# Shaping a minibinder against an MmcQ/YjbR family protein

The starting design is an 82-residue helical minibinder that lays its second helix across the target, an MmcQ/YjbR family DNA-binding protein from the Rhizobium/Agrobacterium group. Every structure and binding effect described here is computed, not measured.

Target sequence: MRTEDLEKWAMSLPGAVESAHFGKRDFRVGKRIFMSLPEAGRAVVKFTPDQQKLFLETEPGVCAAVPGGWGAKGWTSVYFADAEEDIIGHVMETAWRNVAPKGLLKPAHQAE

Starting binder sequence: GREELIEELRKLYMIEYGEYPRGIKKMSDKELKKMIKELKRQFTINEAESILEAPSAGEGEKKIPKEIKKELKRIIKEAKAQ

Predicted complex (target, then binder):
């Protein structure tokens, strides 16, 4: 999956905006970061520890815990270059849902 | 004073862009204050907290420099005091 495709998918999420911190691109909803791009081919998201455990077990070639204390808190690296789009879409939606304002968490959310 | 405005702008600009601003010598105090206000508005409580917690700090996954961490905490404190 190319960085351009990642950007299009991230921007398709309700309320998503692109920004930056420390010169690194990020994606936000409700003024909270749900995904950052610290380097080429690697994104970083924050999962709950249970979400992280599941993704590490089911997608070990795509997801890896960030080293140290960040990883223990659920911060997860996502290697999207060789990953399928629907896997990355699920990763992004999970991270987005963790920080999205309640008004955007509608039961009838439609992905297009 | 002007020196405090310059230091504040440098810290906020570093948080946003990962580099220090250029052309500060040519800016009036009014222009410095305007840029500071605009950058601070961009760093709401939610945004400052997200940046503070994130593993990225410019050069990989290192901790945020102590000076910059203090500035993020000051932004949060000031926003909560309003």
């Amino acid at each position: 999956m190319r960085t351009e495709d990642l950007e299009k998918w991230a921007m398709s999420l309700p309320g998503a905006v692109e920004s930056a911190h420390f010169g690194k691109r990020d994606f936000r909803v409700g003024k909270r970061i749900f995904m950052s791009l610290p380097e080429a081919g690697r994104a970083v998201v924050k999962f709950t520890p249970d979400q992280q455990k599941l993704f590490l077990e089911t997608e070990p070639g795509v997801c890896a815990a960030v080293p140290g204390g960040w990883g223990a808190k659920g911060w997860t690296s996502v290697y999207f270059a060789d990953a399928e789009e629907d896997i990355i879409g699920h990763v992004m939606e999970t991270a987005w849902r963790n920080v999205a304002p309640k008004g955007l968490l509608k039961p009838a959310h439609q992905a297009e | 004073g002007r020196e405090e405005l310059i230091e504040e702008l440098r810290k906020l600009y570093m948080i946003e862009y990962g580099e220090y601003p250029r052309g500060i010598k040519k800016m009036s105090d009014k222009e410095l204050k305007k840029m500071i206000k605009e950058l601070k508005r961009q760093f709401t409580i939610n945004e400052a907290e997200s940046i503070l917690e994130a593993p990225s700090a410019g050069e990989g996954e290192k901790k945020i420099p102590k000076e910059i961490k203090k500035e993020l905490k000051r932004i949060i404190k000031e926003a909560k005091a309003q």

On that helix, binder Asn46, Glu47, Glu49 and Ser50 make polar contacts with the target's stretch from Arg28 to Ile33. Binder Ile51, Ile64 and Ile68 gather around target Phe22, while Ala54 and Pro55 meet a patch formed by target Trp70 and Trp75. Each design is compared with its parent, the best design up to that point.

## Helix 2 and its neighbours

Is there any binding benefit from N46D+S56Y?

Result: None. The pair is a predicted liability. In the parent, binder Asn46 hydrogen-bonds to the target's Gly30 backbone and to Arg32, while Ser56 only grazes target Phe22. The variant cannot be placed reliably, so its contacts are unknown, and this design alone cannot say which replacement is responsible.

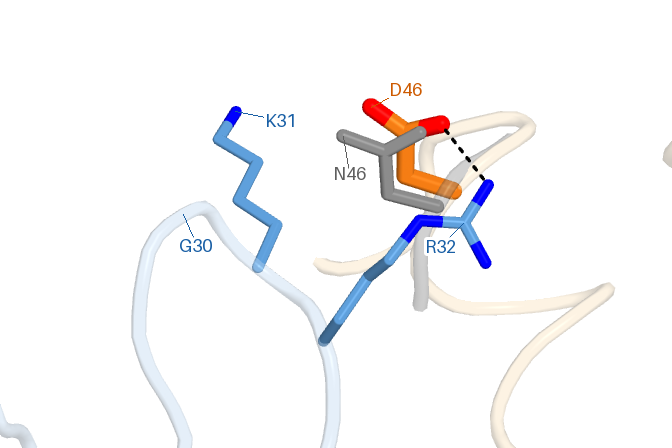
N46D beside target Gly30, Lys31 and Arg32, with the old side chain gray, the new one orange and the target's residues blue. Here and below, any dashes link polar atoms that lie close in one sampled model; only those that persist from model to model count as bonds in the text.

Is binding preserved with I15W+E47V?

Result: No, predicted binding is greatly reduced. Binder Ile15, on helix 1, shares a backbone hydrogen bond with target Phe22, and Glu47 forms a salt bridge with target Arg28. Valine cannot make that bridge, and tryptophan needs much more room than isoleucine. Either could matter, but no dependable pose emerges to tell us.

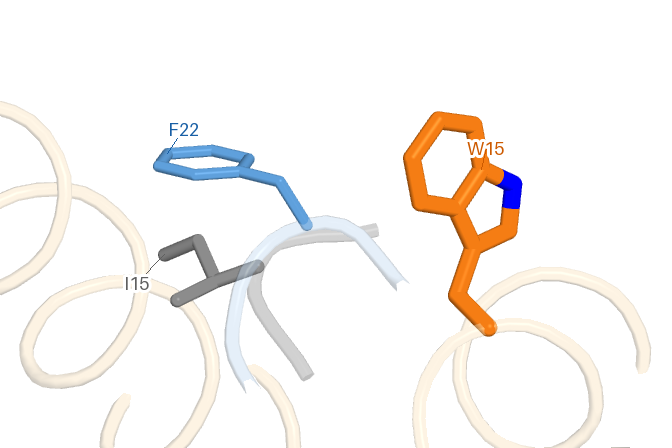
I15W near target Phe22, with the variant laid onto the parent's pose.

Does N46D by itself gain or lose affinity?

Result: It loses predicted affinity, and its position on the target becomes uncertain. Aspartate might seem a natural partner for target Lys31 and Arg32. However, it lacks asparagine's amide NH2 and cannot donate a hydrogen bond to a backbone carbonyl, which may be why it serves less well here.

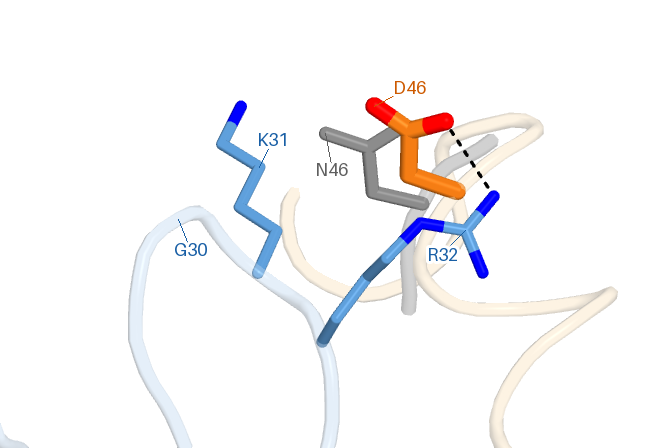
N46D with target Gly30, Lys31 and Arg32.

Which way does affinity move with S50R+E53R+S56N+K63R?

Result: Downward, in the prediction. Binder Ser50 nestles against target Arg32 and Ile33 and hydrogen-bonds to the Ile33 backbone, whereas the other replaced residues touch the target lightly or not steadily. No clear binding mode is found. Adding long, positive side chains opposite a surface rich in lysine and arginine is a plausible cause.

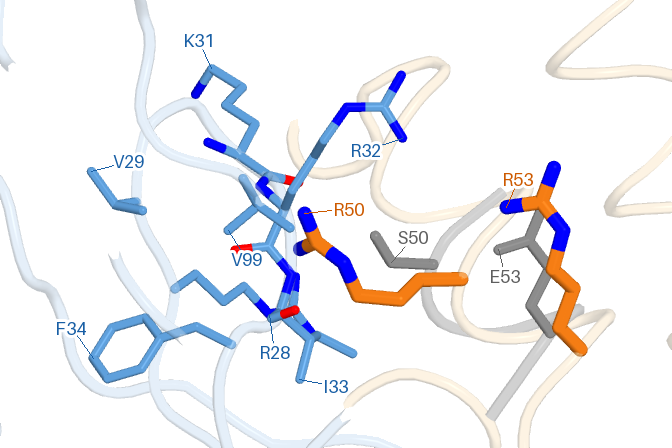
S50R and E53R laid onto the parent's pose, with target residues including Arg28, Lys31, Arg32 and Ile33.

What is the expected effect of A54S?

Result: It is expected to diminish binding. The methyl group of binder Ala54 rests against target Trp75. Serine adds only a hydroxyl, yet the model no longer settles on a pose. The likely lesson is that this aromatic surface prefers a nonpolar neighbour.

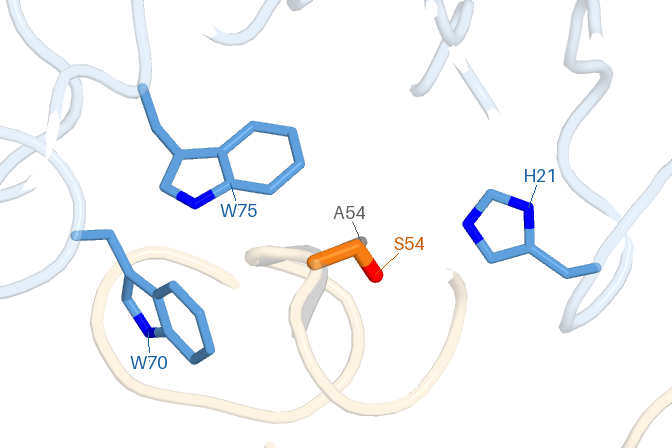
A54S among target His21, Trp70 and Trp75.

Should N46S+E47D count as a gain-of-binding variant?

Result: No, it is predicted to lose a great deal of binding. Both replacements shorten a binder side chain while keeping it polar. Asn46 reaches target Gly30 and Arg32, and Glu47 reaches target Arg28, so length may matter as much as chemical class. Without a trustworthy pose, that remains an inference.

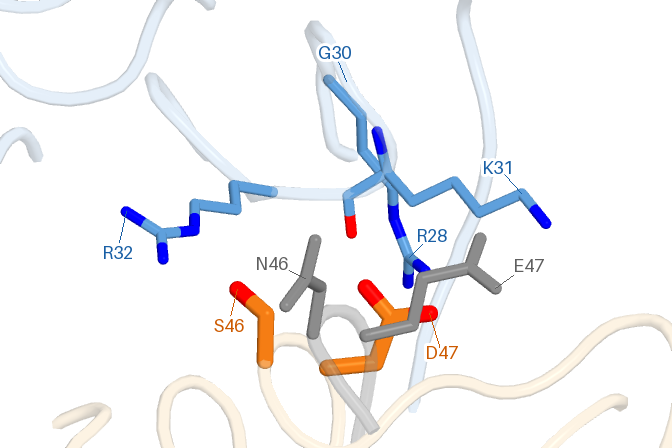
N46S and E47D facing target Arg28, Gly30, Lys31 and Arg32.

Does E16R+N46D+S50E+I51M bring any benefit?

Result: None. It is a severe liability in the prediction. In the parent, binder Glu16 skims the target around Phe22, Ile51 lies against His21 and Phe22, and Asn46 and Ser50 hold the Gly30 to Ile33 stretch. The variant's placement is unresolved. It includes N46D, already unfavorable alone, but we cannot apportion the loss.

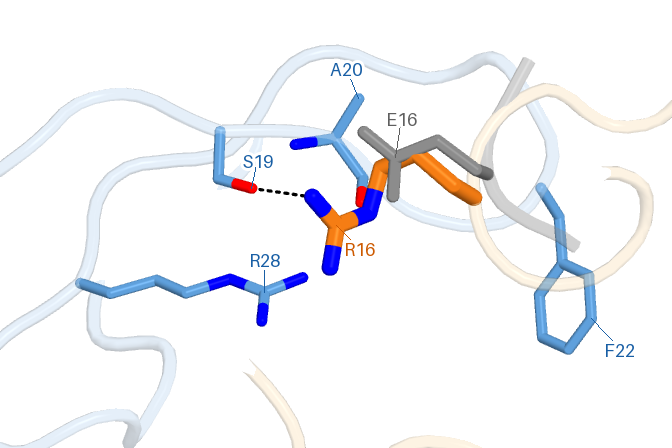
E16R near target Ser19, Ala20, Phe22 and Arg28.

Does binding survive E53R alone?

Result: No, modelled binding falls sharply, leaving no credible pose. Binder Glu53 only brushes target Lys46, Trp70 and Trp75, so it looks dispensable. But arginine would put a positive charge near that lysine, and repulsion or extra bulk could explain the loss.

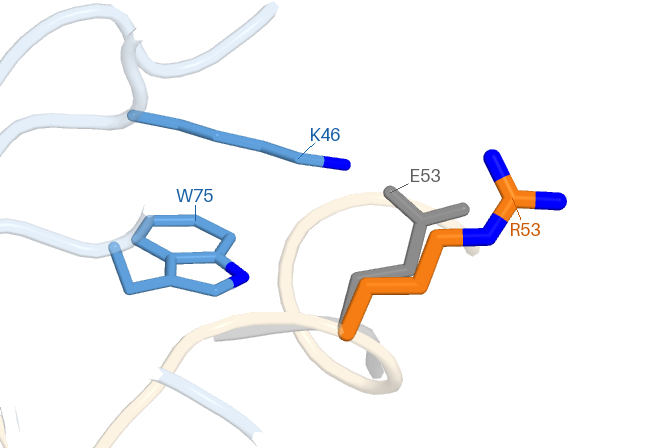
E53R near target Lys46 and Trp75, with the variant laid onto the parent's pose.

## The flanks of helix 2 and the contacts between them

Does F43N+G60P gain or lose affinity?

Result: It gains predicted affinity by a large margin and becomes the parent. Neither binder Phe43 nor Gly60 had a steady target contact. Now Asn43 lies against target Lys31 and Pro60 against target Val66. Proline offers a nonpolar ring and may also stiffen the loop.

The pose shifts as well. Binder Ile15 trades its backbone bond with target Phe22 for contact with Gly30 and Lys31, and binder Tyr17 gains a backbone hydrogen bond with target Gly103. Binder Asn46 lets go of Gly30 and Lys31. The credit belongs to the pair, since neither replacement is tested alone.

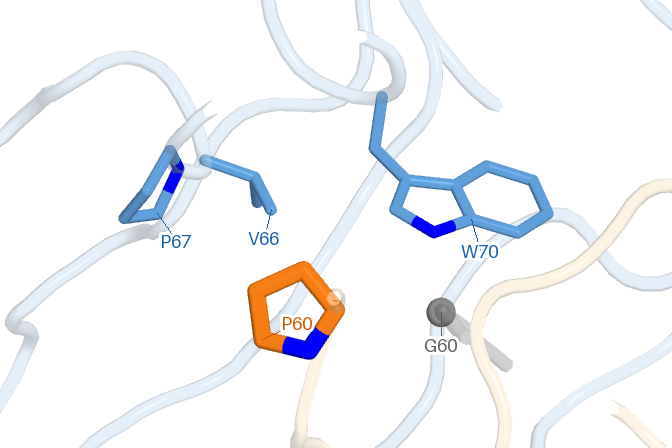
G60P beside target Val66, Pro67 and Trp70, with the old binder laid onto the new pose.

In which direction does N46D+S50D+A54S+I64M take affinity?

Result: Predicted affinity goes down. Binder Asp46 forms a salt bridge with target Arg32, Asp50 keeps the bond to the Ile33 backbone, Ser54 still meets Trp75, and Met64 still meets Phe22. These contacts do not explain the decline, although N46D and A54S were each unfavorable in the starting design.

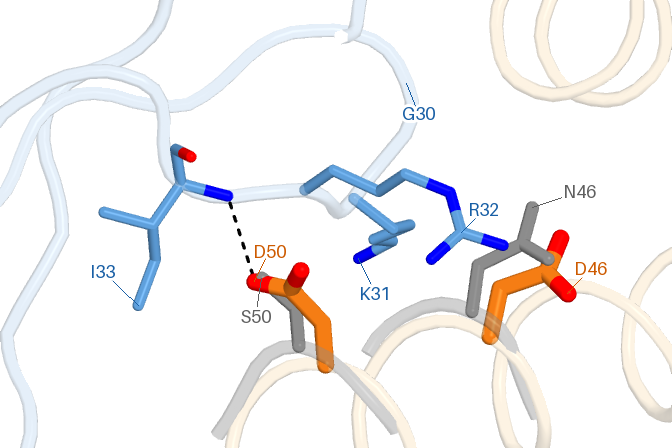
S50D and N46D along target Gly30, Lys31, Arg32 and Ile33.

What should we expect from Y17W?

Result: Essentially no predicted effect, so the parent stays. Binder residue 17 hydrogen-bonds to target Gly103 backbone to backbone, both before and after. That bond does not involve the side chain, which probably explains why exchanging one aromatic ring for another matters so little.

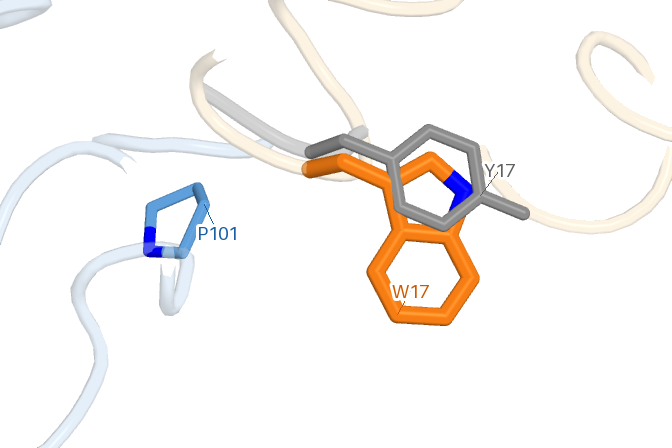
Y17W next to target Pro101.

Is S56Y on its own a gain-of-binding variant?

Result: Yes, it gains predicted binding and is carried forward. Binder Ser56 hardly reached target Phe22, whereas Tyr56 sits against it, presumably covering more of its nonpolar ring. Recall that S56Y first appeared alongside N46D, on a different parent. A losing combination can contain a useful replacement.

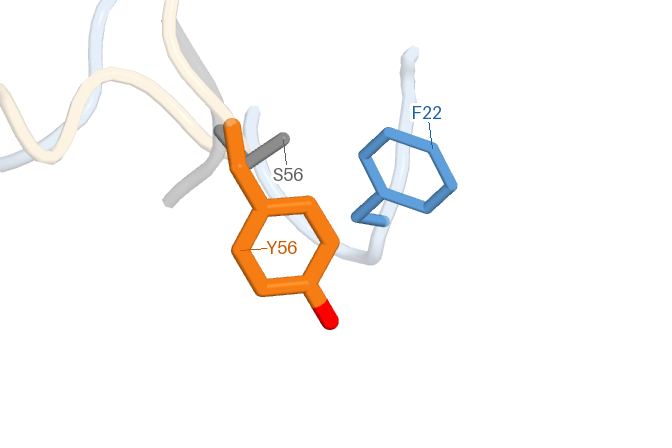
S56Y beside target Phe22.

Is anything gained from I15V+E47I+Y56F+P60R?

Result: Nothing. The computed loss is large. Binder Val15 and Phe56 keep their predecessors' partners. Ile47, however, gives up the salt bridge with target Arg28 and leans on Lys31, while Arg60 loses the hold that proline had on target Val66 and Pro67. Those are the likeliest causes, and binder Asn46 regaining target Gly30 and Lys31 does not compensate.

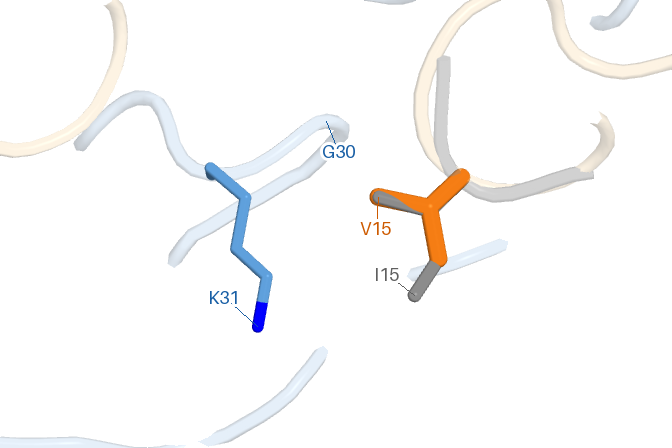
I15V against target Gly30 and Lys31.

Is binding preserved with I15E+E47D+S50A+G58A?

Result: No, it is predicted to be much weaker. Binder Asp47 pairs with target Lys31 instead of Arg28, Glu15 loses Gly30, and Ala50 cannot make serine's hydrogen bond to Ile33. Binder Asn46 also releases target Arg32, and Pro55 leaves Trp70.

There are gains too. Binder Ala58 touches target Pro38 and Val44 and bonds through its backbone to Arg42, while binder Glu16 and Glu53 form salt bridges with target Arg32 and Lys46, respectively. New contacts evidently need not make up for the ones displaced.

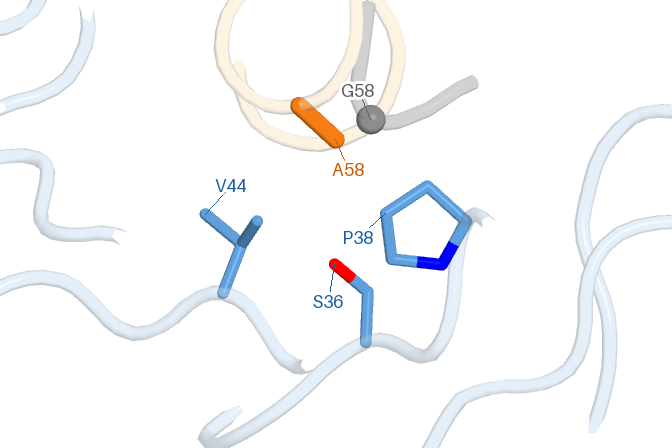
G58A near target Ser36, Pro38 and Val44.

On the present parent, does E53R gain or lose affinity?

Result: It again loses predicted affinity heavily, and cannot be positioned with confidence. Binder Glu53 has only glancing contact with target Trp70 and Trp75 here. The same outcome on two parents supports the idea that arginine's charge or size is unwelcome at this spot.

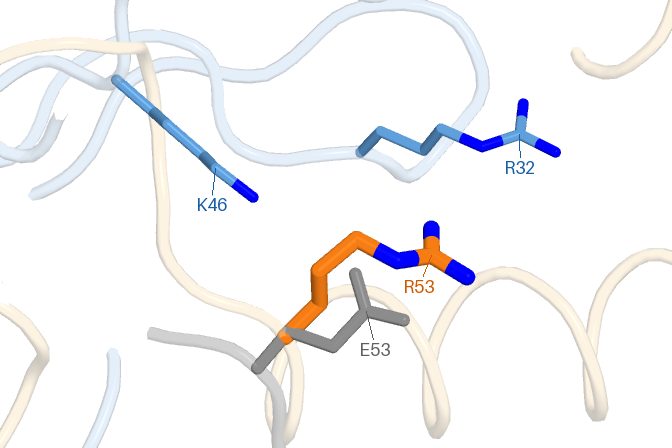
E53R with target Arg32 and Lys46, the variant laid onto the parent's pose.

Where does affinity go with S50E?

Result: Steeply downward, by prediction. Binder Glu50 keeps the hydrogen bond to the target's Ile33 backbone and adds a salt bridge with Arg32. Meanwhile, binder Asn46 loses both its hydrogen bond and its packing with that arginine. The longer side chain seems to compete with its own neighbour for Arg32.

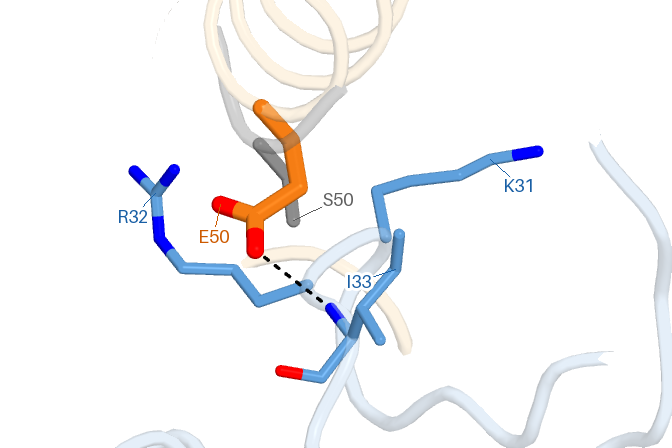
S50E beside target Lys31, Arg32 and Ile33.

What is the expected effect of M14F+N43Q+I51M+E59N?

Result: It is expected to enhance binding, and all four replacements are kept. Binder Phe14 rests on target Leu104, which methionine scarcely reached, and Met51 covers His21 as well as Phe22. Gln43 stays against target Lys31, and Asn59 lightly touches Pro38.

Elsewhere, binder Asn46 recovers target Gly30 and Lys31, and Glu53 bridges to target Lys46. Binder Ser50 loses contact with Arg32, and Pro55 leaves both tryptophans. Fuller nonpolar packing may drive the gain, but no single replacement can be credited.

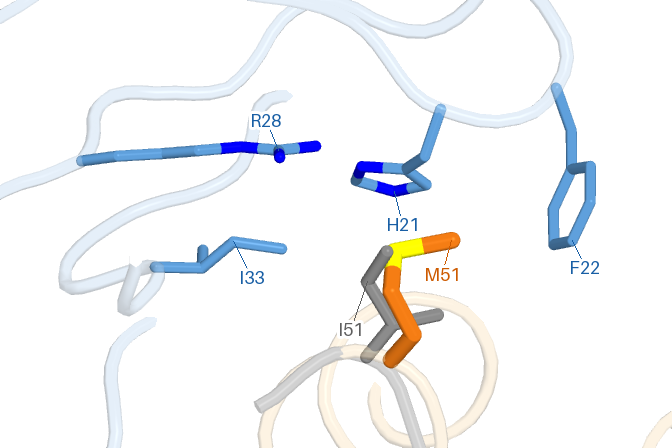
I51M among target His21, Phe22, Arg28 and Ile33.

## The whole interface

This last design is the best overall, with a confidently modelled interface and far better predicted binding than the start. It carries M14F+F43Q+I51M+S56Y+E59N+G60P.

Final binder sequence: GREELIEELRKLYFIEYGEYPRGIKKMSDKELKKMIKELKRQQTINEAESMLEAPYAGNPEKKIPKEIKKELKRIIKEAKAQ

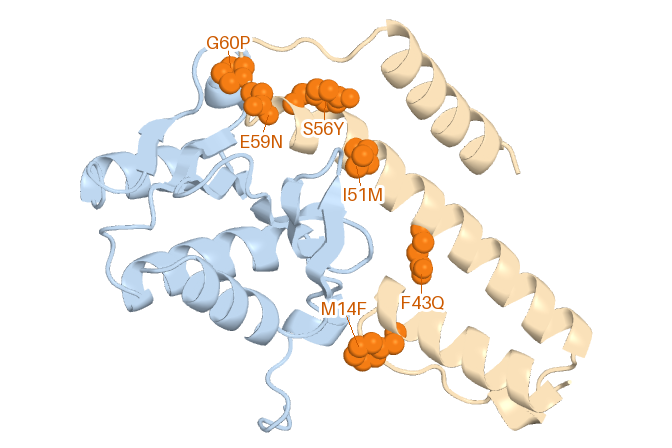
The final complex, with the target pale blue, the binder pale orange and the side chains that differ from the start as orange spheres.

So what does this target want? At its Arg28 to Ile33 stretch, the predictions favor polar side chains of the right length: binder Asn46 for Gly30 and Arg32, Glu47 for Arg28, and a small Ser50 for the Ile33 backbone. Every design that changes Glu47 fares far worse, though always with other replacements present. Binder Glu53 also suits the site, ending in salt bridges with target Lys46 and Lys73.

Around these, the predictions favor nonpolar contact. Binder Met51, Pro55 and the aromatic Tyr56 surround target Phe22, small Ala54 and Ala57 lie against Trp75, and Pro60 meets Val66 and Pro67. At the other end, binder Phe14 covers target Leu104, while Ile15 and Gln43 flank Lys31. Position 17 bonds through its backbone and accepts tyrosine or tryptophan.

The predictions disfavor arginine at binder position 53, serine at 54, aspartate at 46 and glutamate at 50. Although this target surface is positively charged, an added acid is not automatically helpful, especially where it disturbs an existing hydrogen bond.